Picture a glycine in a short loop, with a threonine on one side and an isoleucine on the other. It is the only loop residue in an otherwise helical site on our target, a halobacterial output domain-containing protein.

Here is the target: MSHPVRAARRYVQRDHASIVSGIDACADAVAEPWDTARTTDADAVADGLHRALEETGILESLPGVLAGAVDATGHELRARPVAGPPYVVVTSRGPVLRATIDPGRLVIRFDAFEVVRDSEPGHPPAYRRRDGVELAVSIE

And here is our starting binder, a nanobody of 115 residues: QLQLVESGGGLVQAGGSMRLSCAASRNVRYFVMGWHRQAPGKQRELVAKIIFGSTDVADSVKGRFTISRDNTKNTVYLQMNSLKVEDTAVYYCAAFSYKTDEDYWGQGTQVTVSS

However plausible they sound, the structures and binding effects I describe are all computed, not measured. Numbering runs sequentially along each chain and follows no antibody scheme.

At the outset, the binder meets the target with Y30 in CDR1, I51 and F52 in CDR2, and Y98 and K99 in CDR3. The CDR3 pair rests against our glycine, target G57. Each trial makes a substitution in the best design so far, which I'll call the incumbent.

We begin with F to G at position 52, where the binder's ring lies against target A25, C26, A29 and T56. With glycine in place, the binder is predicted to underperform the incumbent badly. No reliable bound structure emerges. Presumably, removing the side chain leaves a largely nonpolar patch uncovered, and it may also loosen the loop.

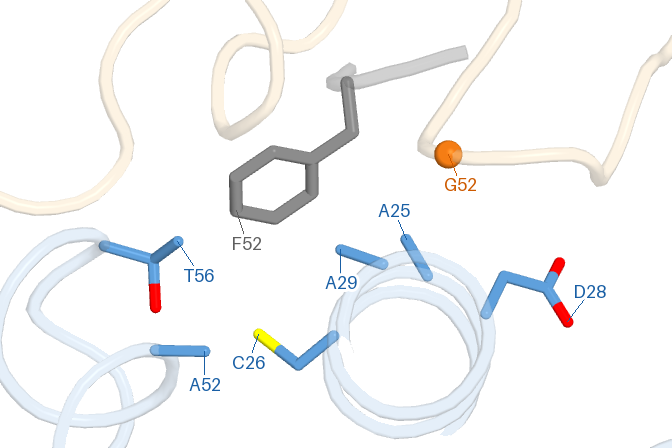
F to G at binder position 52, with the old side chain in gray, the new residue in orange, and target residues including A25, C26, A29 and T56 in blue. Each close-up shows one of several predicted models, with close polar atoms joined by dashes; the text goes by what most predictions agree on, which may be fewer bonds.

Next is Y to D at position 98. This binder tyrosine hydrogen-bonds to the backbone of target S18, touches I19, T56, G57 and I58, and shares a backbone hydrogen bond with T56. The computed verdict is probably a far worse binder. Its placement is uncertain, but a short, charged side chain seems ill suited to a surface lined with isoleucines.

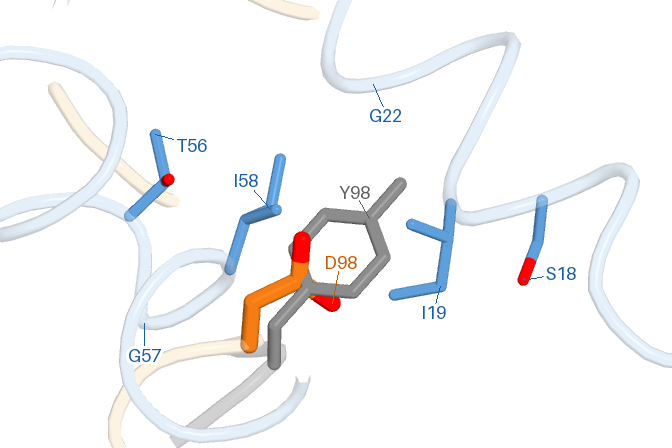
Y to D at position 98, laid onto the earlier pose beside target S18, I19, G57 and I58.

Now take Y to I at position 98, replacing the same ring beside target I19 and I58. The prediction is likely a poorer binder than the incumbent, though the loss is smaller than with aspartate. We have no trustworthy contacts. Isoleucine is nonpolar, but it lacks tyrosine's reach and hydroxyl, which may account for the loss.

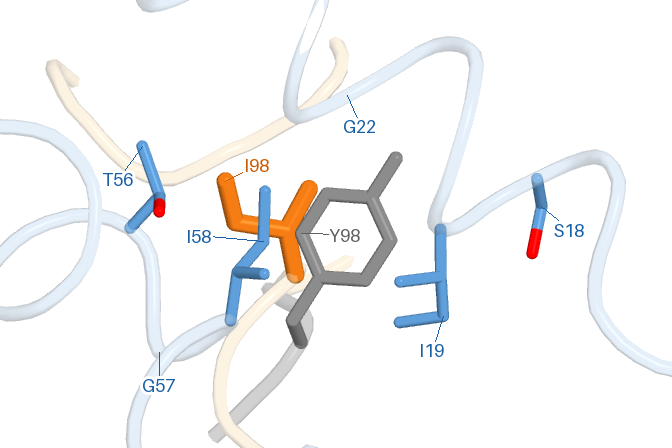
Y to I at position 98, overlaid on the earlier pose near target I19, T56 and I58.

The next trial alters the binder by Y to R at position 98, where tyrosine reaches the backbone of target S18. Its modelled grip is thereby greatly loosened, and it finds no clear pose. Arginine has length and can donate hydrogen bonds, but its charge is probably costly to bury here.

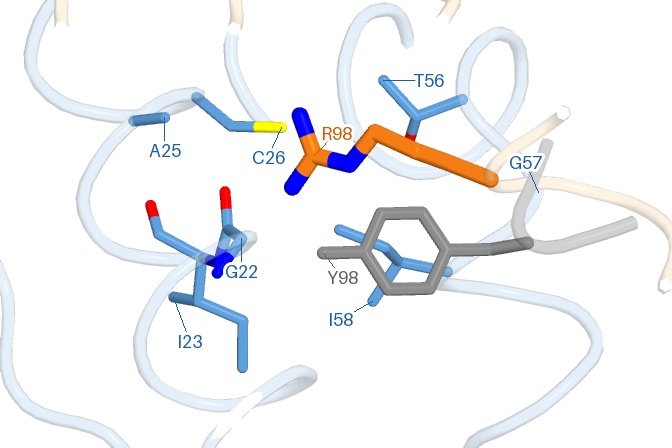
Y to R at position 98, laid onto the earlier pose among target G22, I23, C26, T56 and I58.

Over in CDR1, we have Y to H at position 30, whose tyrosine leans on target E55 and T56. What this does, basically, is reduce predicted binding. The new contacts are uncertain. Perhaps the smaller, more polar ring covers that stretch of helix less well.

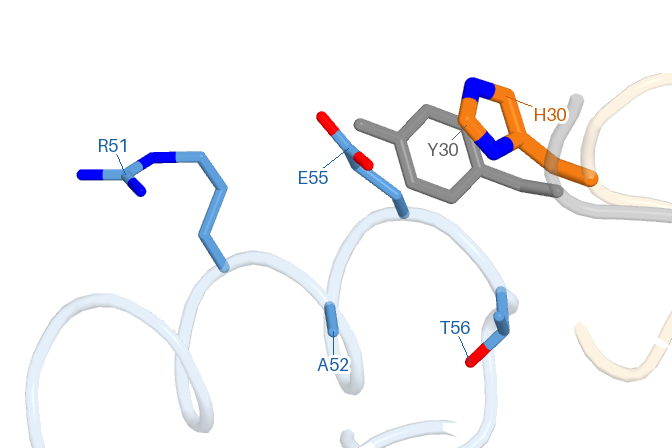
Y to H at position 30, with target R51, A52, E55 and T56.

Back in CDR3, consider Y to N at position 98, where the ring lies across target G57 and its neighbours. With this substitution, the expected affinity falls sharply, and no dependable pose remains. Asparagine can form hydrogen bonds, but is probably too short to reach where tyrosine does.

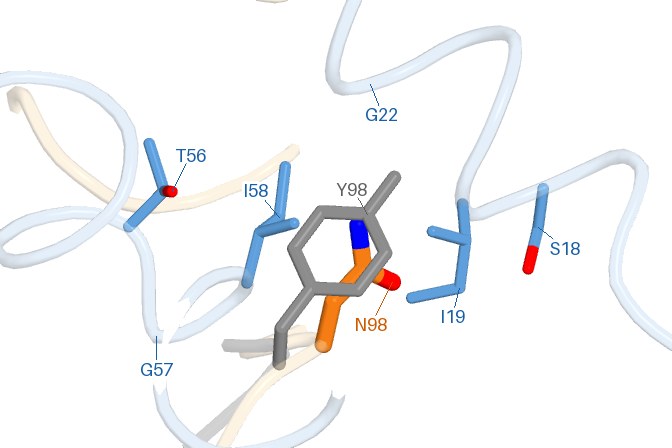
Y to N at position 98, superimposed on the earlier pose beside target S18, T56, G57 and I58.

What about Y to L at position 98, again replacing the ring against target I19 and I58? With leucine in place, the binder is predicted to fall far short of the incumbent, which is still our starting design. Its position on the target is unresolved. I infer that nonpolar bulk alone cannot stand in for tyrosine.

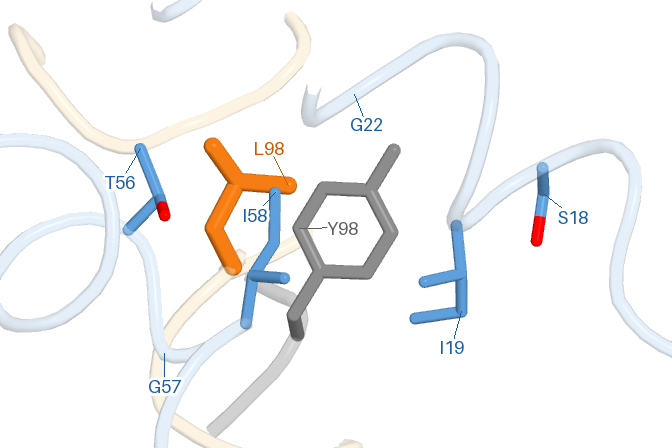
Y to L at position 98, laid onto the earlier pose near target I19, G22 and I58.

Now comes I to L at position 51, where the binder's isoleucine touches target A25. The computed verdict is probably a far better binder, and this becomes the incumbent. Leucine touches the same alanine, so the contacts don't explain the gain. Moving the branch away from the backbone may let CDR2 sit more comfortably against the helix.

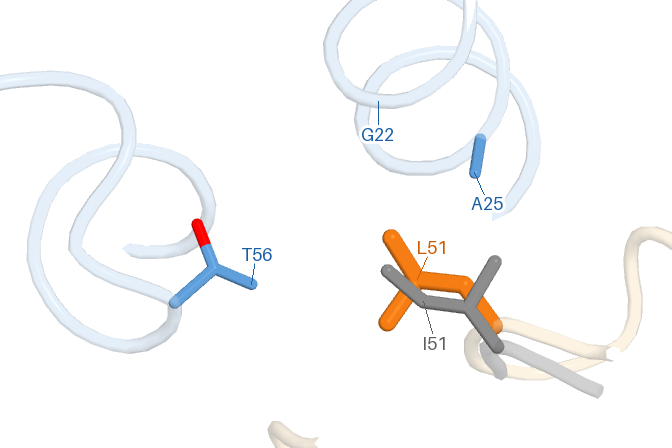
I to L at position 51, with target G22, A25 and T56.

Carrying L51 forward, we turn to Y to R at position 30, replacing the ring on target E55 and T56. By prediction, this is likely a much poorer binder than the incumbent. You might expect a salt bridge to E55, but no credible pose supports one. Taken with histidine, the result suggests that tyrosine's broad face is what suits this spot.

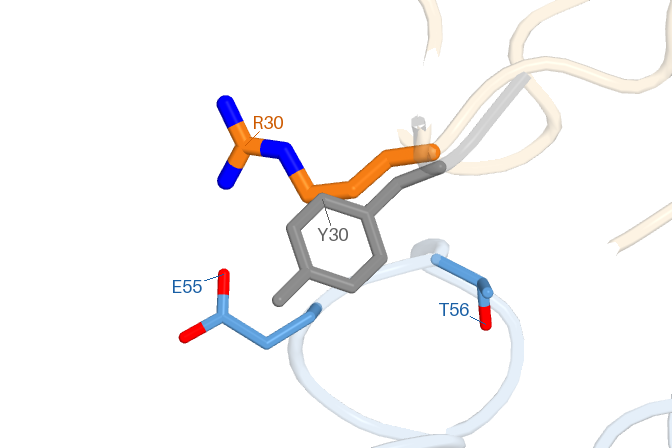
Y to R at position 30, overlaid on the earlier pose beside target E55 and T56.

The binder is next altered by F to V at position 52, whose ring now contacts target C26, A29 and T56. Its predicted grip is thereby much weakened, with no settled pose. Valine keeps the nonpolar character, but a short side chain that branches at its base may be unable to span the patch.

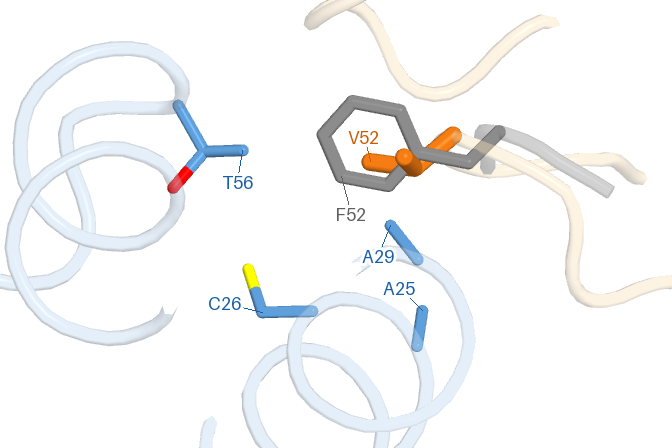
F to V at position 52, with target A25, C26, A29 and T56.

Next door, take L to F at position 51, where leucine rests on target A25. What this does, basically, is cut modelled binding severely. I can't give you reliable new contacts, but the rigid ring may be too bulky for a place so close to the helix. Leucine stays.

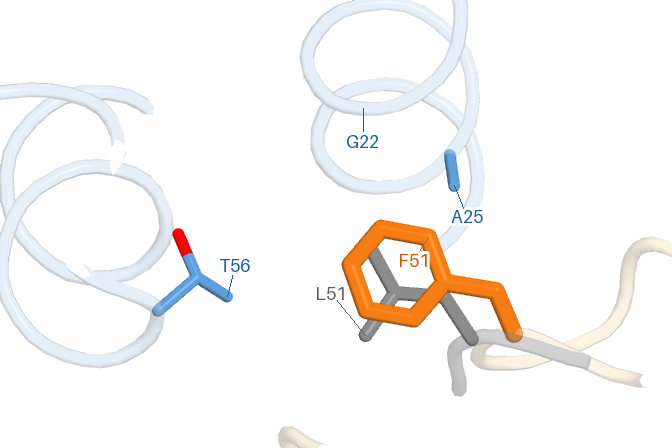
L to F at position 51, with target G22, A25 and T56.

Then we have F to L at position 52, again replacing the ring on target C26, A29 and T56. With this substitution, the predicted affinity rises, and we have a new incumbent. Leucine keeps those same partners. Elsewhere, binder K49 gains a hydrogen bond to target S21, binder S54 settles against target D28, and binder K99 hydrogen-bonds to the backbone of target E55, while binder Y98 stops packing against target T56. Leucine is longer than valine and smaller than phenylalanine, so it may reach the patch while letting its neighbours draw closer.

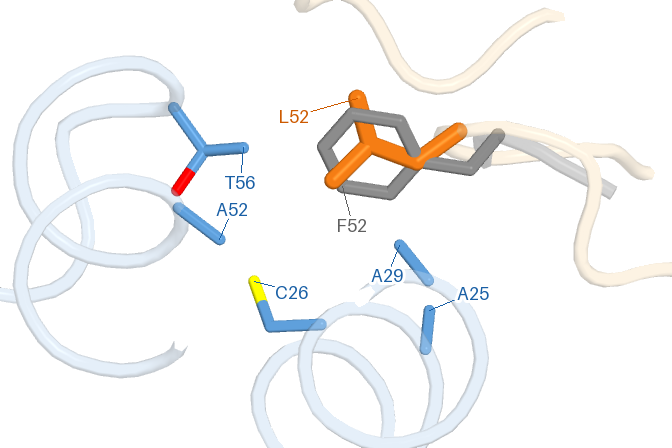
F to L at position 52, with target A25, C26, A29, A52 and T56.

With both leucines retained, the next trial is D to T at position 103, a CDR3 residue that makes no lasting contact with the target. With threonine in place, the binder is predicted to outperform the incumbent, and takes over from it. Threonine makes no lasting contact either, so the interface offers no direct explanation. An effect on loop shape or overall charge is possible.

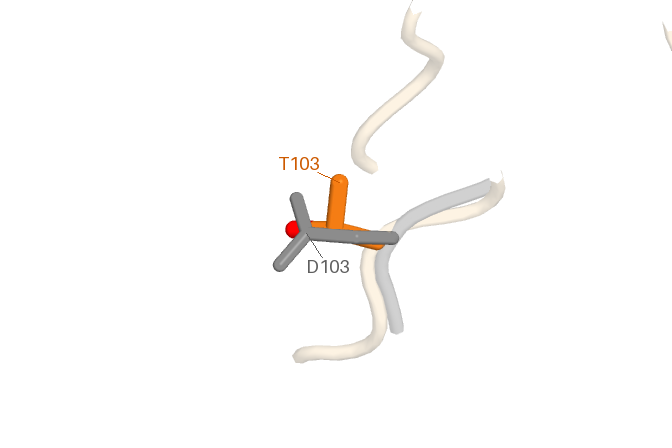
D to T at position 103, with no target residue near enough to be drawn.

On this background, we revisit Y to L at position 98. The tyrosine now hydrogen-bonds to the backbones of target S18 and G22, and nestles against both, along with I19, G57 and I58. The computed verdict is probably a far worse binder. Leucine touches only target I58. The hydrogen bonds from binder K49 to target S21 and from binder S54 to target D28 also disappear, as does the contact of binder L52 with target T56. That suggests the tyrosine helps hold the whole binding face in register.

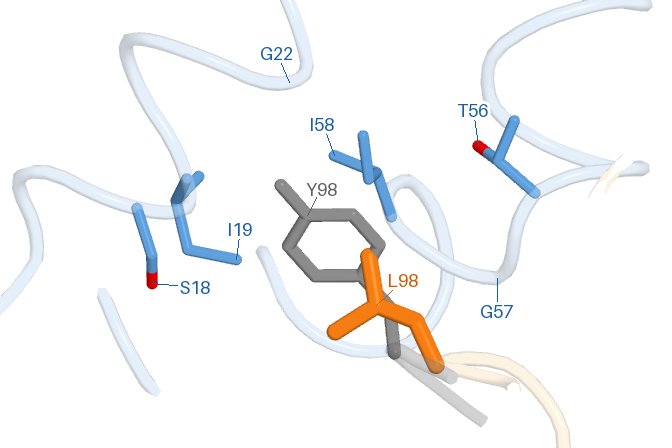
Y to L at position 98, with target S18, I19, G22, T56, G57 and I58.

Consider Y to A at position 98, which leaves a methyl where the ring meets target S18, I19 and G22. The prediction is likely a much poorer binder than the incumbent. No convincing pose appears, presumably because alanine supplies neither the packing surface nor the hydroxyl.

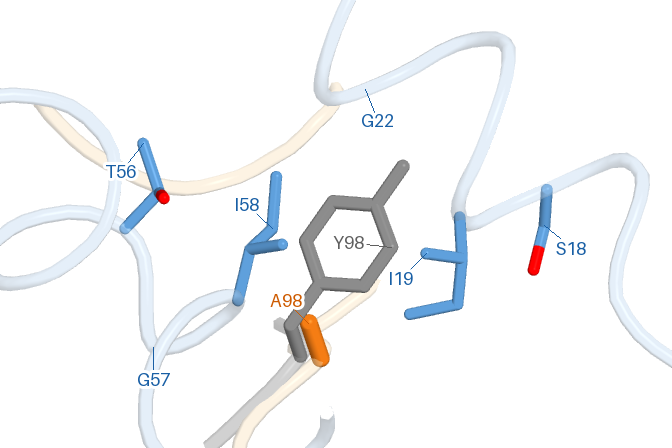
Y to A at position 98, laid onto the earlier pose near target S18, I19 and G22.

Now the binder is altered by Y to S at position 98, replacing the residue that bonds to the target backbone at S18 and G22. Its expected grip is thereby greatly loosened, and the incumbent stands. The bound arrangement is unclear, but serine's hydroxyl probably falls well short without a ring to carry it outward.

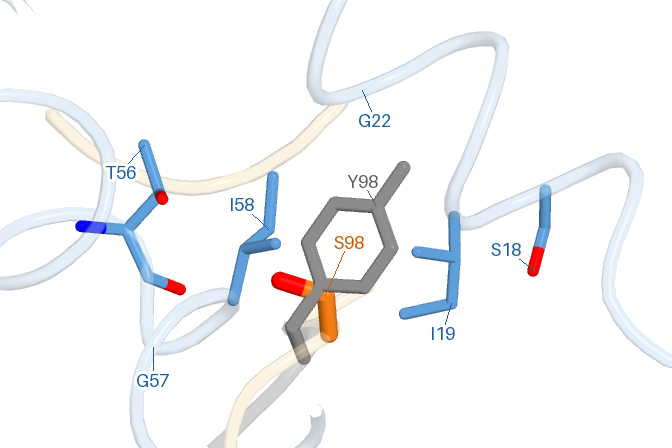
Y to S at position 98, overlaid on the earlier pose beside target S18, G22 and I58.

Our best design overall therefore carries I to L at position 51, F to L at position 52 and D to T at position 103. It is predicted to bind far better than the start, and its interface is modelled with confidence.

Here is its sequence: QLQLVESGGGLVQAGGSMRLSCAASRNVRYFVMGWHRQAPGKQRELVAKILLGSTDVADSVKGRFTISRDNTKNTVYLQMNSLKVEDTAVYYCAAFSYKTDETYWGQGTQVTVSS

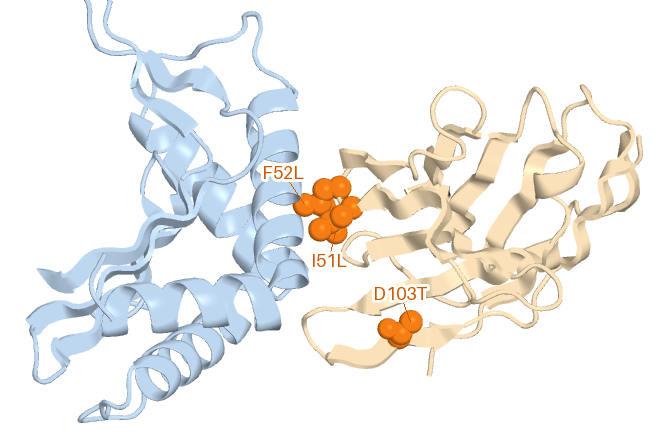
The whole final complex, with the target in pale blue, the binder in pale orange, and the side chains that differ from the start as orange spheres.

So what does this target want from a binder? The predictions favor tyrosine at position 98, lying against target I19, G57 and I58 and hydrogen-bonding to the backbone at S18 and G22. Glycines leave backbone exposed, which plausibly suits a flat ring tipped with a hydroxyl. The charged, small and aliphatic replacements tried there all fare worse, though other aromatics are untested. Tyrosine is also favored over histidine or arginine at binder position 30, against target E55 and T56.

In CDR2, the predictions favor medium-sized nonpolar side chains: leucine at 51 on target A25, and leucine at 52 on target C26, A29 and T56. Around them, binder K49, S54 and K99 hydrogen-bond to target S21, D28 and the E55 backbone respectively, though no trial tests those binder residues. Away from the contacts, threonine is preferred to aspartate at binder position 103.

As for what to avoid, the predictions argue against giving up either tyrosine, against isoleucine or phenylalanine at 51, and against shrinking 52 to valine or glycine.